The target is a VOC family protein from Cyanophyceae.

Target sequence: MNPFQTPGAFSWCELITSDTSAAKVFYEGVFGWRFKEGTVTGAEYSVIEVEGREIGGISPVPASSPGMKPTWGVYVTVEDLDRTLQKVEELGGTVLLPPIPIPPASRFALIQDPQGANLAVIDHGSPVG

Starting minibinder: SEEEEKVERVLEEIFEEMAKKGFGRLAILEYLAEMFKEHGISATAPTAKQLKKLKKAFEERYQ

This is the structural model for those sequences.
Amino acid sequence: MNPFQTPGAFSWCELITSDTSAAKVFYEGVFGWRFKEGTVTGAEYSVIEVEGREIGGISPVPASSPGMKPTWGVYVTVEDLDRTLQKVEELGGTVLLPPIPIPPASRFALIQDPQGANLAVIDHGSPVG
Amino acid sequence: SEEEEKVERVLEEIFEEMAKKGFGRLAILEYLAEMFKEHGISATAPTAKQLKKLKKAFEERYQ
């Protein structure tokens, strides 16, 4: 199963944290995770690897934003982001962010379920138009 | 629509600028959600003018 092409599947997970170095030490100790560091374009991003498979990422919350609580987020793949957001509202959830385009073809949105849990939603886009 | 295209372009610009400042994707989403709330911006009907104000505020805060 390819989660990036399976509507309803989790496709990625990401930790945002105030101290990425401390988090990596913690999770290496707890789960044995290995990390591949990204330094392209100056953005810090650590890819989590388990048995050679990339399973998620770790990224910083800039120090100038101390109100942002460290948290894990997950992404769910959907077929039609606009329709999905309509259903979210119909079922008592909240759209926190509208679709944001990520080149070349992905769009993200952020939703909150009726109990207050946040979830990112991604539409990998149509190959045409 | 022309307004929707402008909104998407400004959001993309903010995203790229935040990414260059070291924000991961989830951090960008969470930050923007908080800024929408703080500035009274409707998540379902933002305007390009509102988002340009957010962009300027971000640039001033994270120079």

All structures and binding effects described here are predictions, not measurements.

The first mutant is Leu26→Lys/Glu30→Lys, in binder helix 2. Leu26 lies against target Glu14, Ile16 and Gly73, with backbone hydrogen bonds to Glu14 and Tyr75, while Glu30 hydrogen-bonds to target Asn118. The predicted consequence is weakened binding. No reliable bound arrangement emerges. Charge may be unwelcome where the leucine sat, but the two edits cannot be separated.

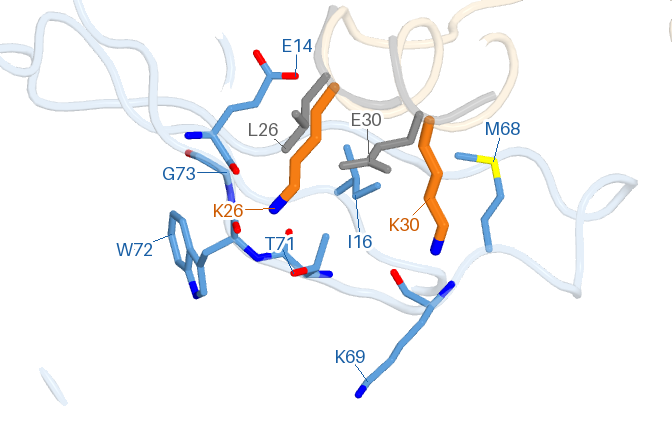
Leu26→Lys/Glu30→Lys overlaid on the parent's pose, with old side chains in gray, new ones in orange, and target residues including Glu14, Ile16 and Thr71 in blue. In every panel, a dashed line is a polar contact in that particular model; a bond that most other predictions lack is treated as absent in the text.

Leu32→Phe/Ala43→Trp enlarges a helix 2 residue touching target Leu97 and a loop residue touching target Val95 and Leu96. This variant is predicted to bind less strongly. Its placement is uncertain; perhaps this nonpolar strand cannot accommodate both rings.

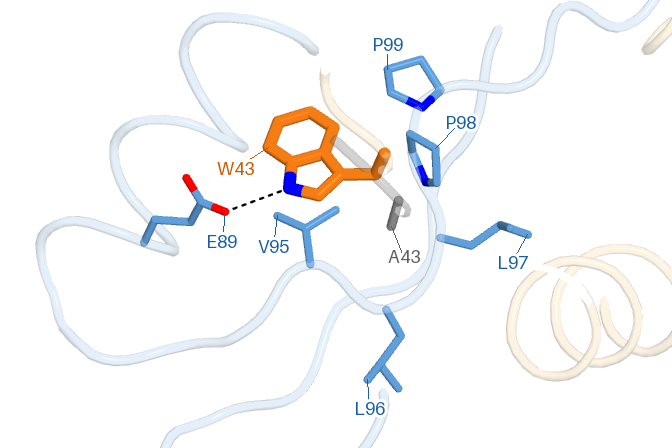
Ala43→Trp beside target Val95, Leu96 and Leu97.

Ala43→Leu alone changes the loop contact with target Val95 and Leu96. The model suggests that affinity stays about where it was. The binder shifts: Leu43 keeps only target Leu96, and contacts form with target Pro60, Val61 and Pro62, while binder Arg25 loses its salt bridge to target Glu14. Gains and losses may cancel, and the edit is not kept.

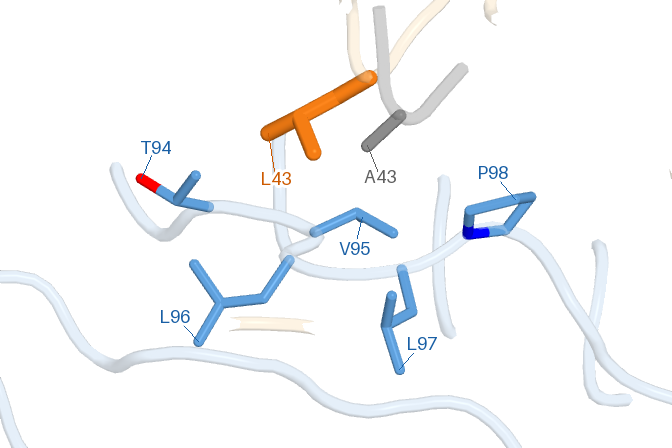
Ala43→Leu near target Val95, Leu96 and Leu97.

Leu26→Glu/Phe36→Gln replaces two helix 2 residues, the first facing target Glu14, Ile16 and Gly73, the second target Leu97 and Pro98. When these edits are applied, contact with the target should weaken. No dependable pose is found. Repulsion from target Glu14 and lost nonpolar packing are both plausible causes.

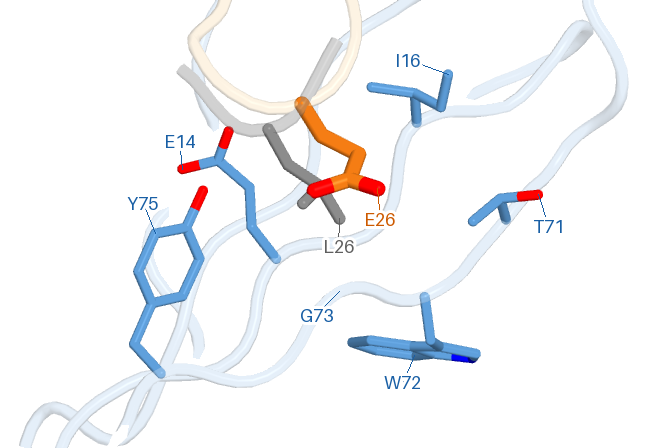
Leu26→Glu near target Glu14, Ile16 and Tyr75.

Leu11→Arg alters a helix 1 residue resting on target Ile100. Following this edit, the binder is predicted to bind more weakly. It cannot be placed with confidence, possibly because a charged group is a poor partner for isoleucine.

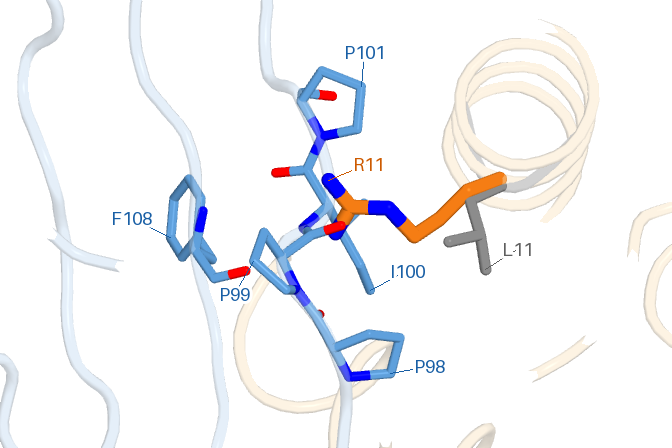
Leu11→Arg overlaid on the parent's pose, near target Ile100 and Pro101.

Glu30→Leu removes the helix 2 carboxylate that hydrogen-bonds to target Asn118. This edit is expected to raise affinity. Leu30 only grazes target Ile16 and Thr71, so new packing explains little. The benefit may come from no longer stripping water from a charge upon binding. This mutant becomes the parent sequence.

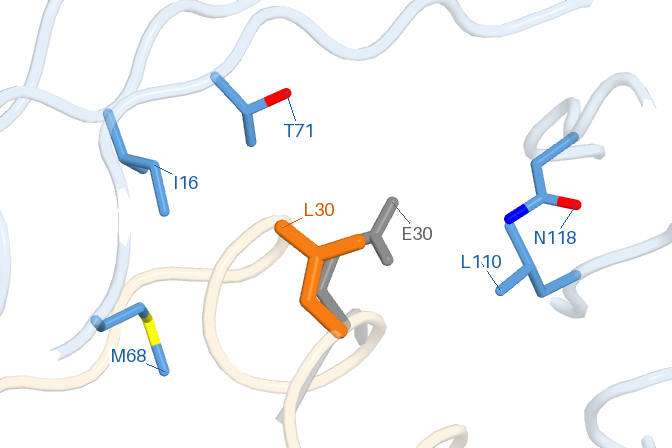
Glu30→Leu among target Ile16, Thr71 and Asn118.

Leu26→Trp enlarges the helix 2 residue lying on target Glu14, Ile16 and Gly73. The computed consequence is strengthened binding. Tryptophan retains those partners and also packs against target Trp72, Tyr75, Leu110, Leu119 and Ala120. Its broad ring probably covers these strands more fully than leucine can. The edit is carried forward.

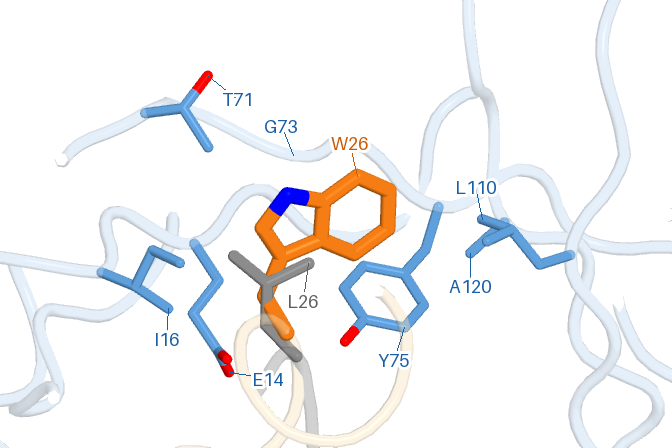
Leu26→Trp among target Glu14, Ile16, Tyr75 and Leu110.

Phe36→Trp widens the helix 2 ring that covers target Leu97 and Pro98. The variant is expected to bind less strongly. Trp36 reaches the same partners, while binder Trp26 loses packing against target Tyr75 and Ala120. The added bulk may unsettle the helix without gaining anything, and Phe36 stays.

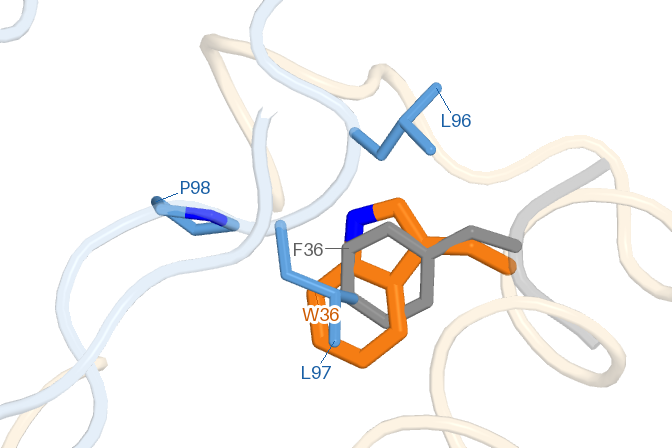
Phe36→Trp beside target Leu96, Leu97 and Pro98.

Gly24→Ser adds a side chain in the loop before helix 2, where glycine just brushes target Glu14, Ser59 and Pro60. The model suggests that affinity ends up higher than before. Ser24 hydrogen-bonds to target Glu14, although binder Arg25 loses its backbone bond to that residue and nearby packing rearranges. A small hydroxyl probably suits the carboxylate, and serine may also stiffen the loop. The edit joins the parent sequence.

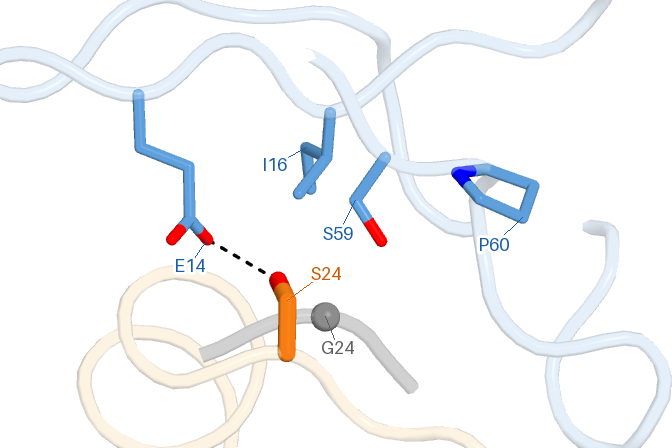
Gly24→Ser near target Glu14, Ser59 and Pro60.

Arg25→Met/Trp26→Asn changes the start of helix 2. Arg25 leans on target Ile102 and Phe108, and Trp26 spans a patch including target Glu14, Ile16, Trp72 and Leu110. With both edits applied, predicted binding persists roughly unchanged. Met25 adds target Tyr75. Asn26 packs less widely, but keeps the backbone bonds and hydrogen-bonds to the main chain of target Glu14 and Thr71. These gains may offset the missing ring. The parent sequence is retained.

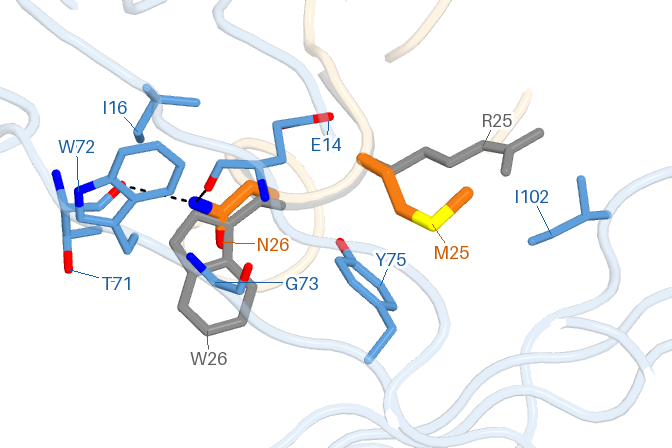
Arg25→Met/Trp26→Asn among target Glu14, Thr71, Tyr75 and Ile102.

Glu12→Ile/Ala43→Tyr alters a helix 1 contact with target Pro101 and Pro103, and the loop contact with target Val95 through Leu97. Following these edits, predicted binding is far weaker. Ile12 keeps only Pro101. Tyr43 hydrogen-bonds to target Glu89 but leaves Leu96 and Leu97, and binder Phe15 loses target Ile100 and Pro103. The new bond apparently cannot repay the lost packing.

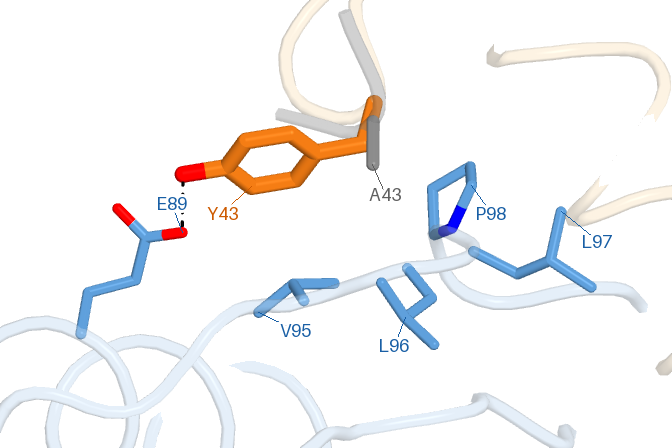
Ala43→Tyr near target Glu89, Val95 and Leu96.

Ala33→Trp/Ala43→Tyr pairs the same loop edit with a change at a helix 2 alanine touching target Leu97. The pair is expected to lower affinity. Trp33 adds target Leu96, Leu110 and Asn118, yet Tyr43 holds only Val95, and binder Phe23 and Ala27 lose target Met68. Bulk here may pull the binder away elsewhere.

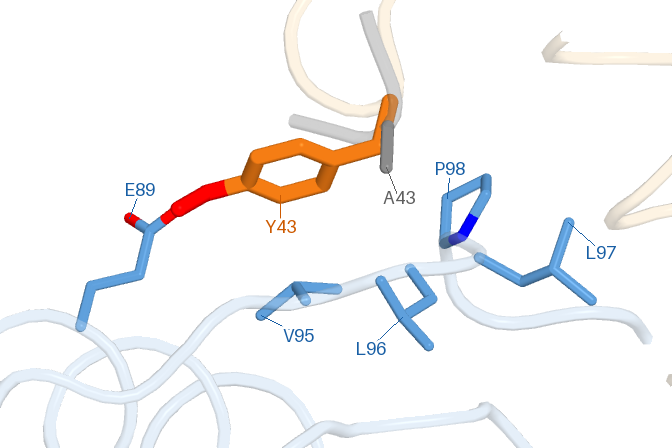
Ala43→Tyr alongside target Val95, Leu96 and Leu97.

Ala27→Gly/Leu32→Lys changes helix 2 where Ala27 meets target Pro62 and Met68, and Leu32 meets target Leu97. The predicted consequence is greatly weakened binding. There is no trustworthy pose to inspect. Glycine may loosen the helix, and lysine may bring charge against a nonpolar patch.

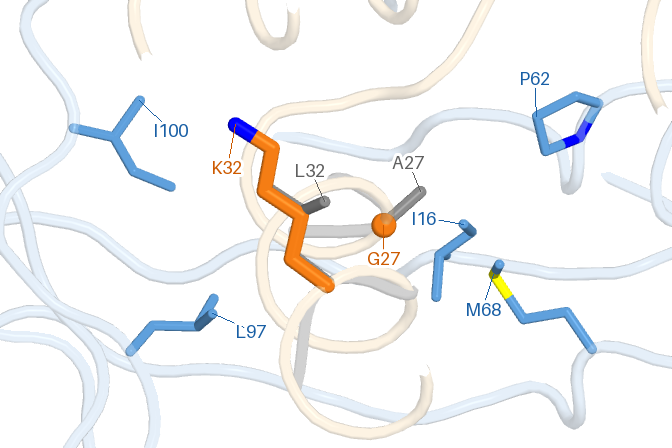
Ala27→Gly/Leu32→Lys with target Pro62, Met68 and Leu97.

Phe36→Ser removes the ring over target Leu97 and Pro98. This variant is predicted to bind far less strongly. Serine scarcely reaches Leu97, and binder Phe15 loses target Pro103. Taken with the tryptophan result, this suggests a need for a nonpolar group of about phenylalanine's size.

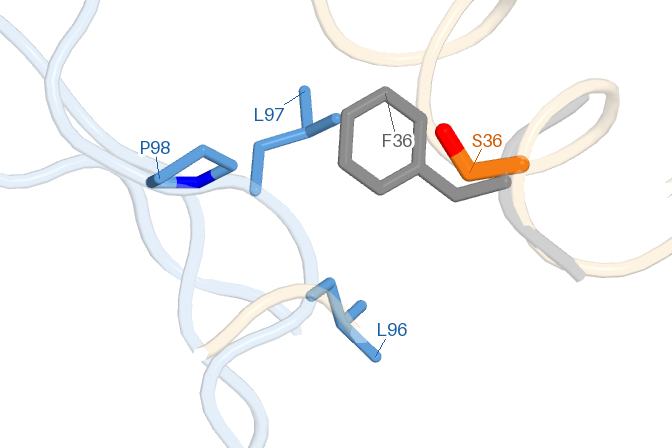
Phe36→Ser beside target Leu96, Leu97 and Pro98.

Phe15→Tyr/Tyr62→Thr edits helices 1 and 3. Phe15 sits against target Ile100, Ile102, Pro103 and Phe108, and Tyr62 against target Ser64 and Ser65. The model suggests that the pair leaves affinity higher. Tyr15 keeps all those partners, while Thr62 keeps Ser64. Binder Trp26 gains a hydrogen bond to the backbone of target Thr71, and binder Leu30 and Tyr31 reach target Met68 and Ser65, respectively. Helix 2 may be better seated, though neither edit can be credited alone. Both enter the parent sequence.

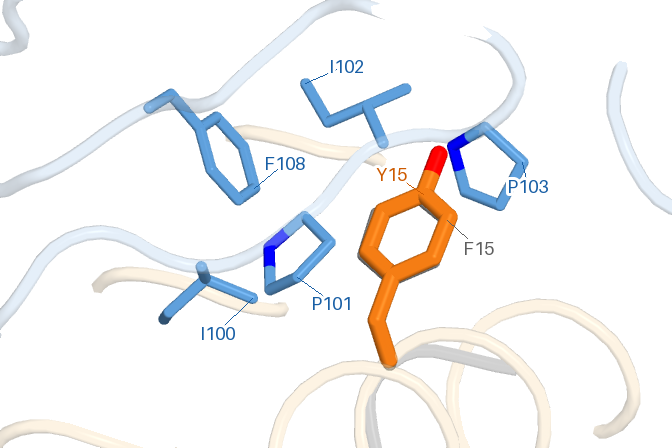
Phe15→Tyr among target Ile100, Ile102, Pro103 and Phe108.

Lys6→Glu reverses a helix 1 charge that has no lasting contact with the target. When it is applied, binding is expected to remain much the same. Glu6 also finds no steady partner, which likely explains the indifference. Lys6 stays.

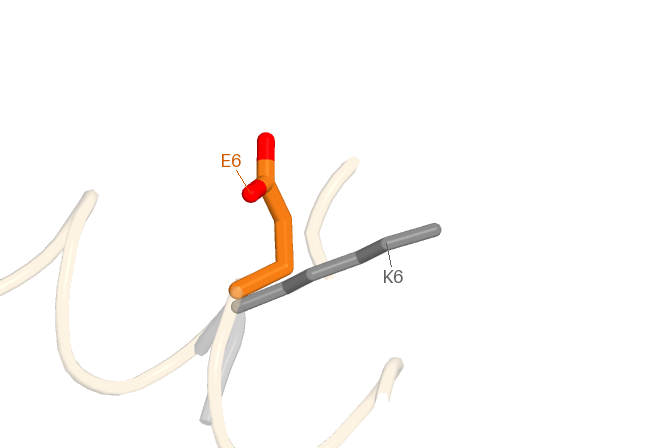
Lys6→Glu, with no target residue near enough to show.

Leu29→Ile reshapes a helix 2 residue set against target Tyr75, Leu97 and Phe108. Following this edit, modelled binding is weaker. Ile29 keeps those partners and adds target Leu110, so the contacts do not readily explain the loss. Branching next to the backbone may suit the helix less well.

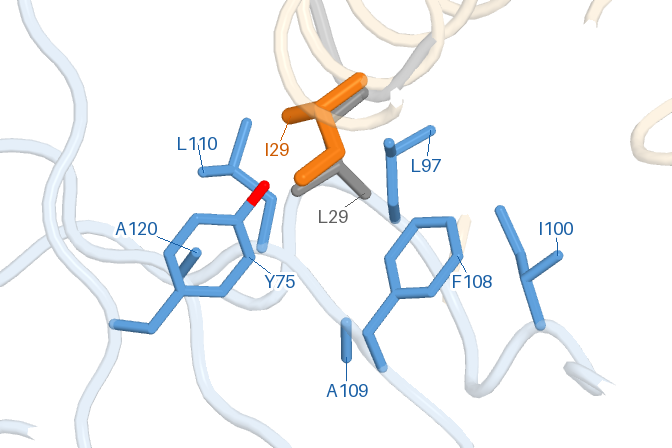
Leu29→Ile among target Tyr75, Leu97, Phe108 and Leu110.

Leu29→Lys puts a charge at the same site, among target Tyr75, Leu97 and Phe108. It is expected to lower affinity sharply. Lys29 keeps these neighbors and hydrogen-bonds to Tyr75, but binder helix 1 loses contacts with target Ile100 and Pro103. Burying the charge probably costs more than the bond returns.

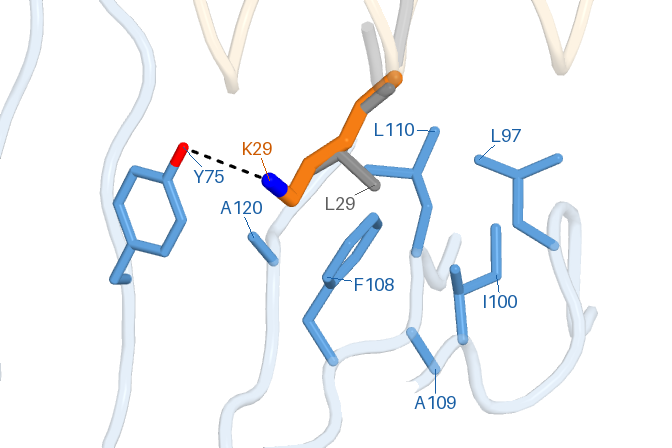
Lys in place of binder Leu29, among target Tyr75, Leu97, Phe108 and Ala120.

The best design carries Phe15→Tyr/Gly24→Ser/Leu26→Trp/Glu30→Leu/Tyr62→Thr. It is predicted to bind far better than the starting minibinder, with a confidently modelled interface.

Final sequence: SEEEEKVERVLEEIYEEMAKKGFSRWAILLYLAEMFKEHGISATAPTAKQLKKLKKAFEERTQ

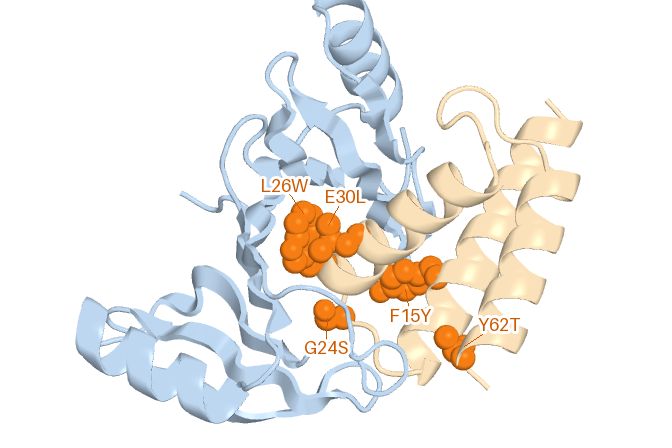
The whole final complex, with the target pale blue, the binder pale orange and the changed side chains as orange spheres.

The predictions favor a largely nonpolar binding face centered on helix 2, with hydrogen bonds to target Glu14, Thr71 and Tyr75. At binder position 26 they prefer tryptophan to leucine, although asparagine does about as well when paired with Met25. They favor a small hydrogen-bond donor at 24, leucine at 29 and 30, and phenylalanine at 36. Binder Leu32, Ala33 and Ala43 complete the cover over target Leu97. On helix 1, an aromatic ring at 15 meets target Ile100, Ile102 and Phe108, with tyrosine supported only in combination with Thr62.

The predictions disfavor positive charge at binder positions 11 and 29, isoleucine at 29, and either serine or tryptophan at 36. Charges at 26 or 32, glycine at 27 and large rings at 33 or 43 also look unfavorable, though these appear only in paired edits. Added contacts seem to help only when the side chain suits its surroundings and the rest of the interface stays seated.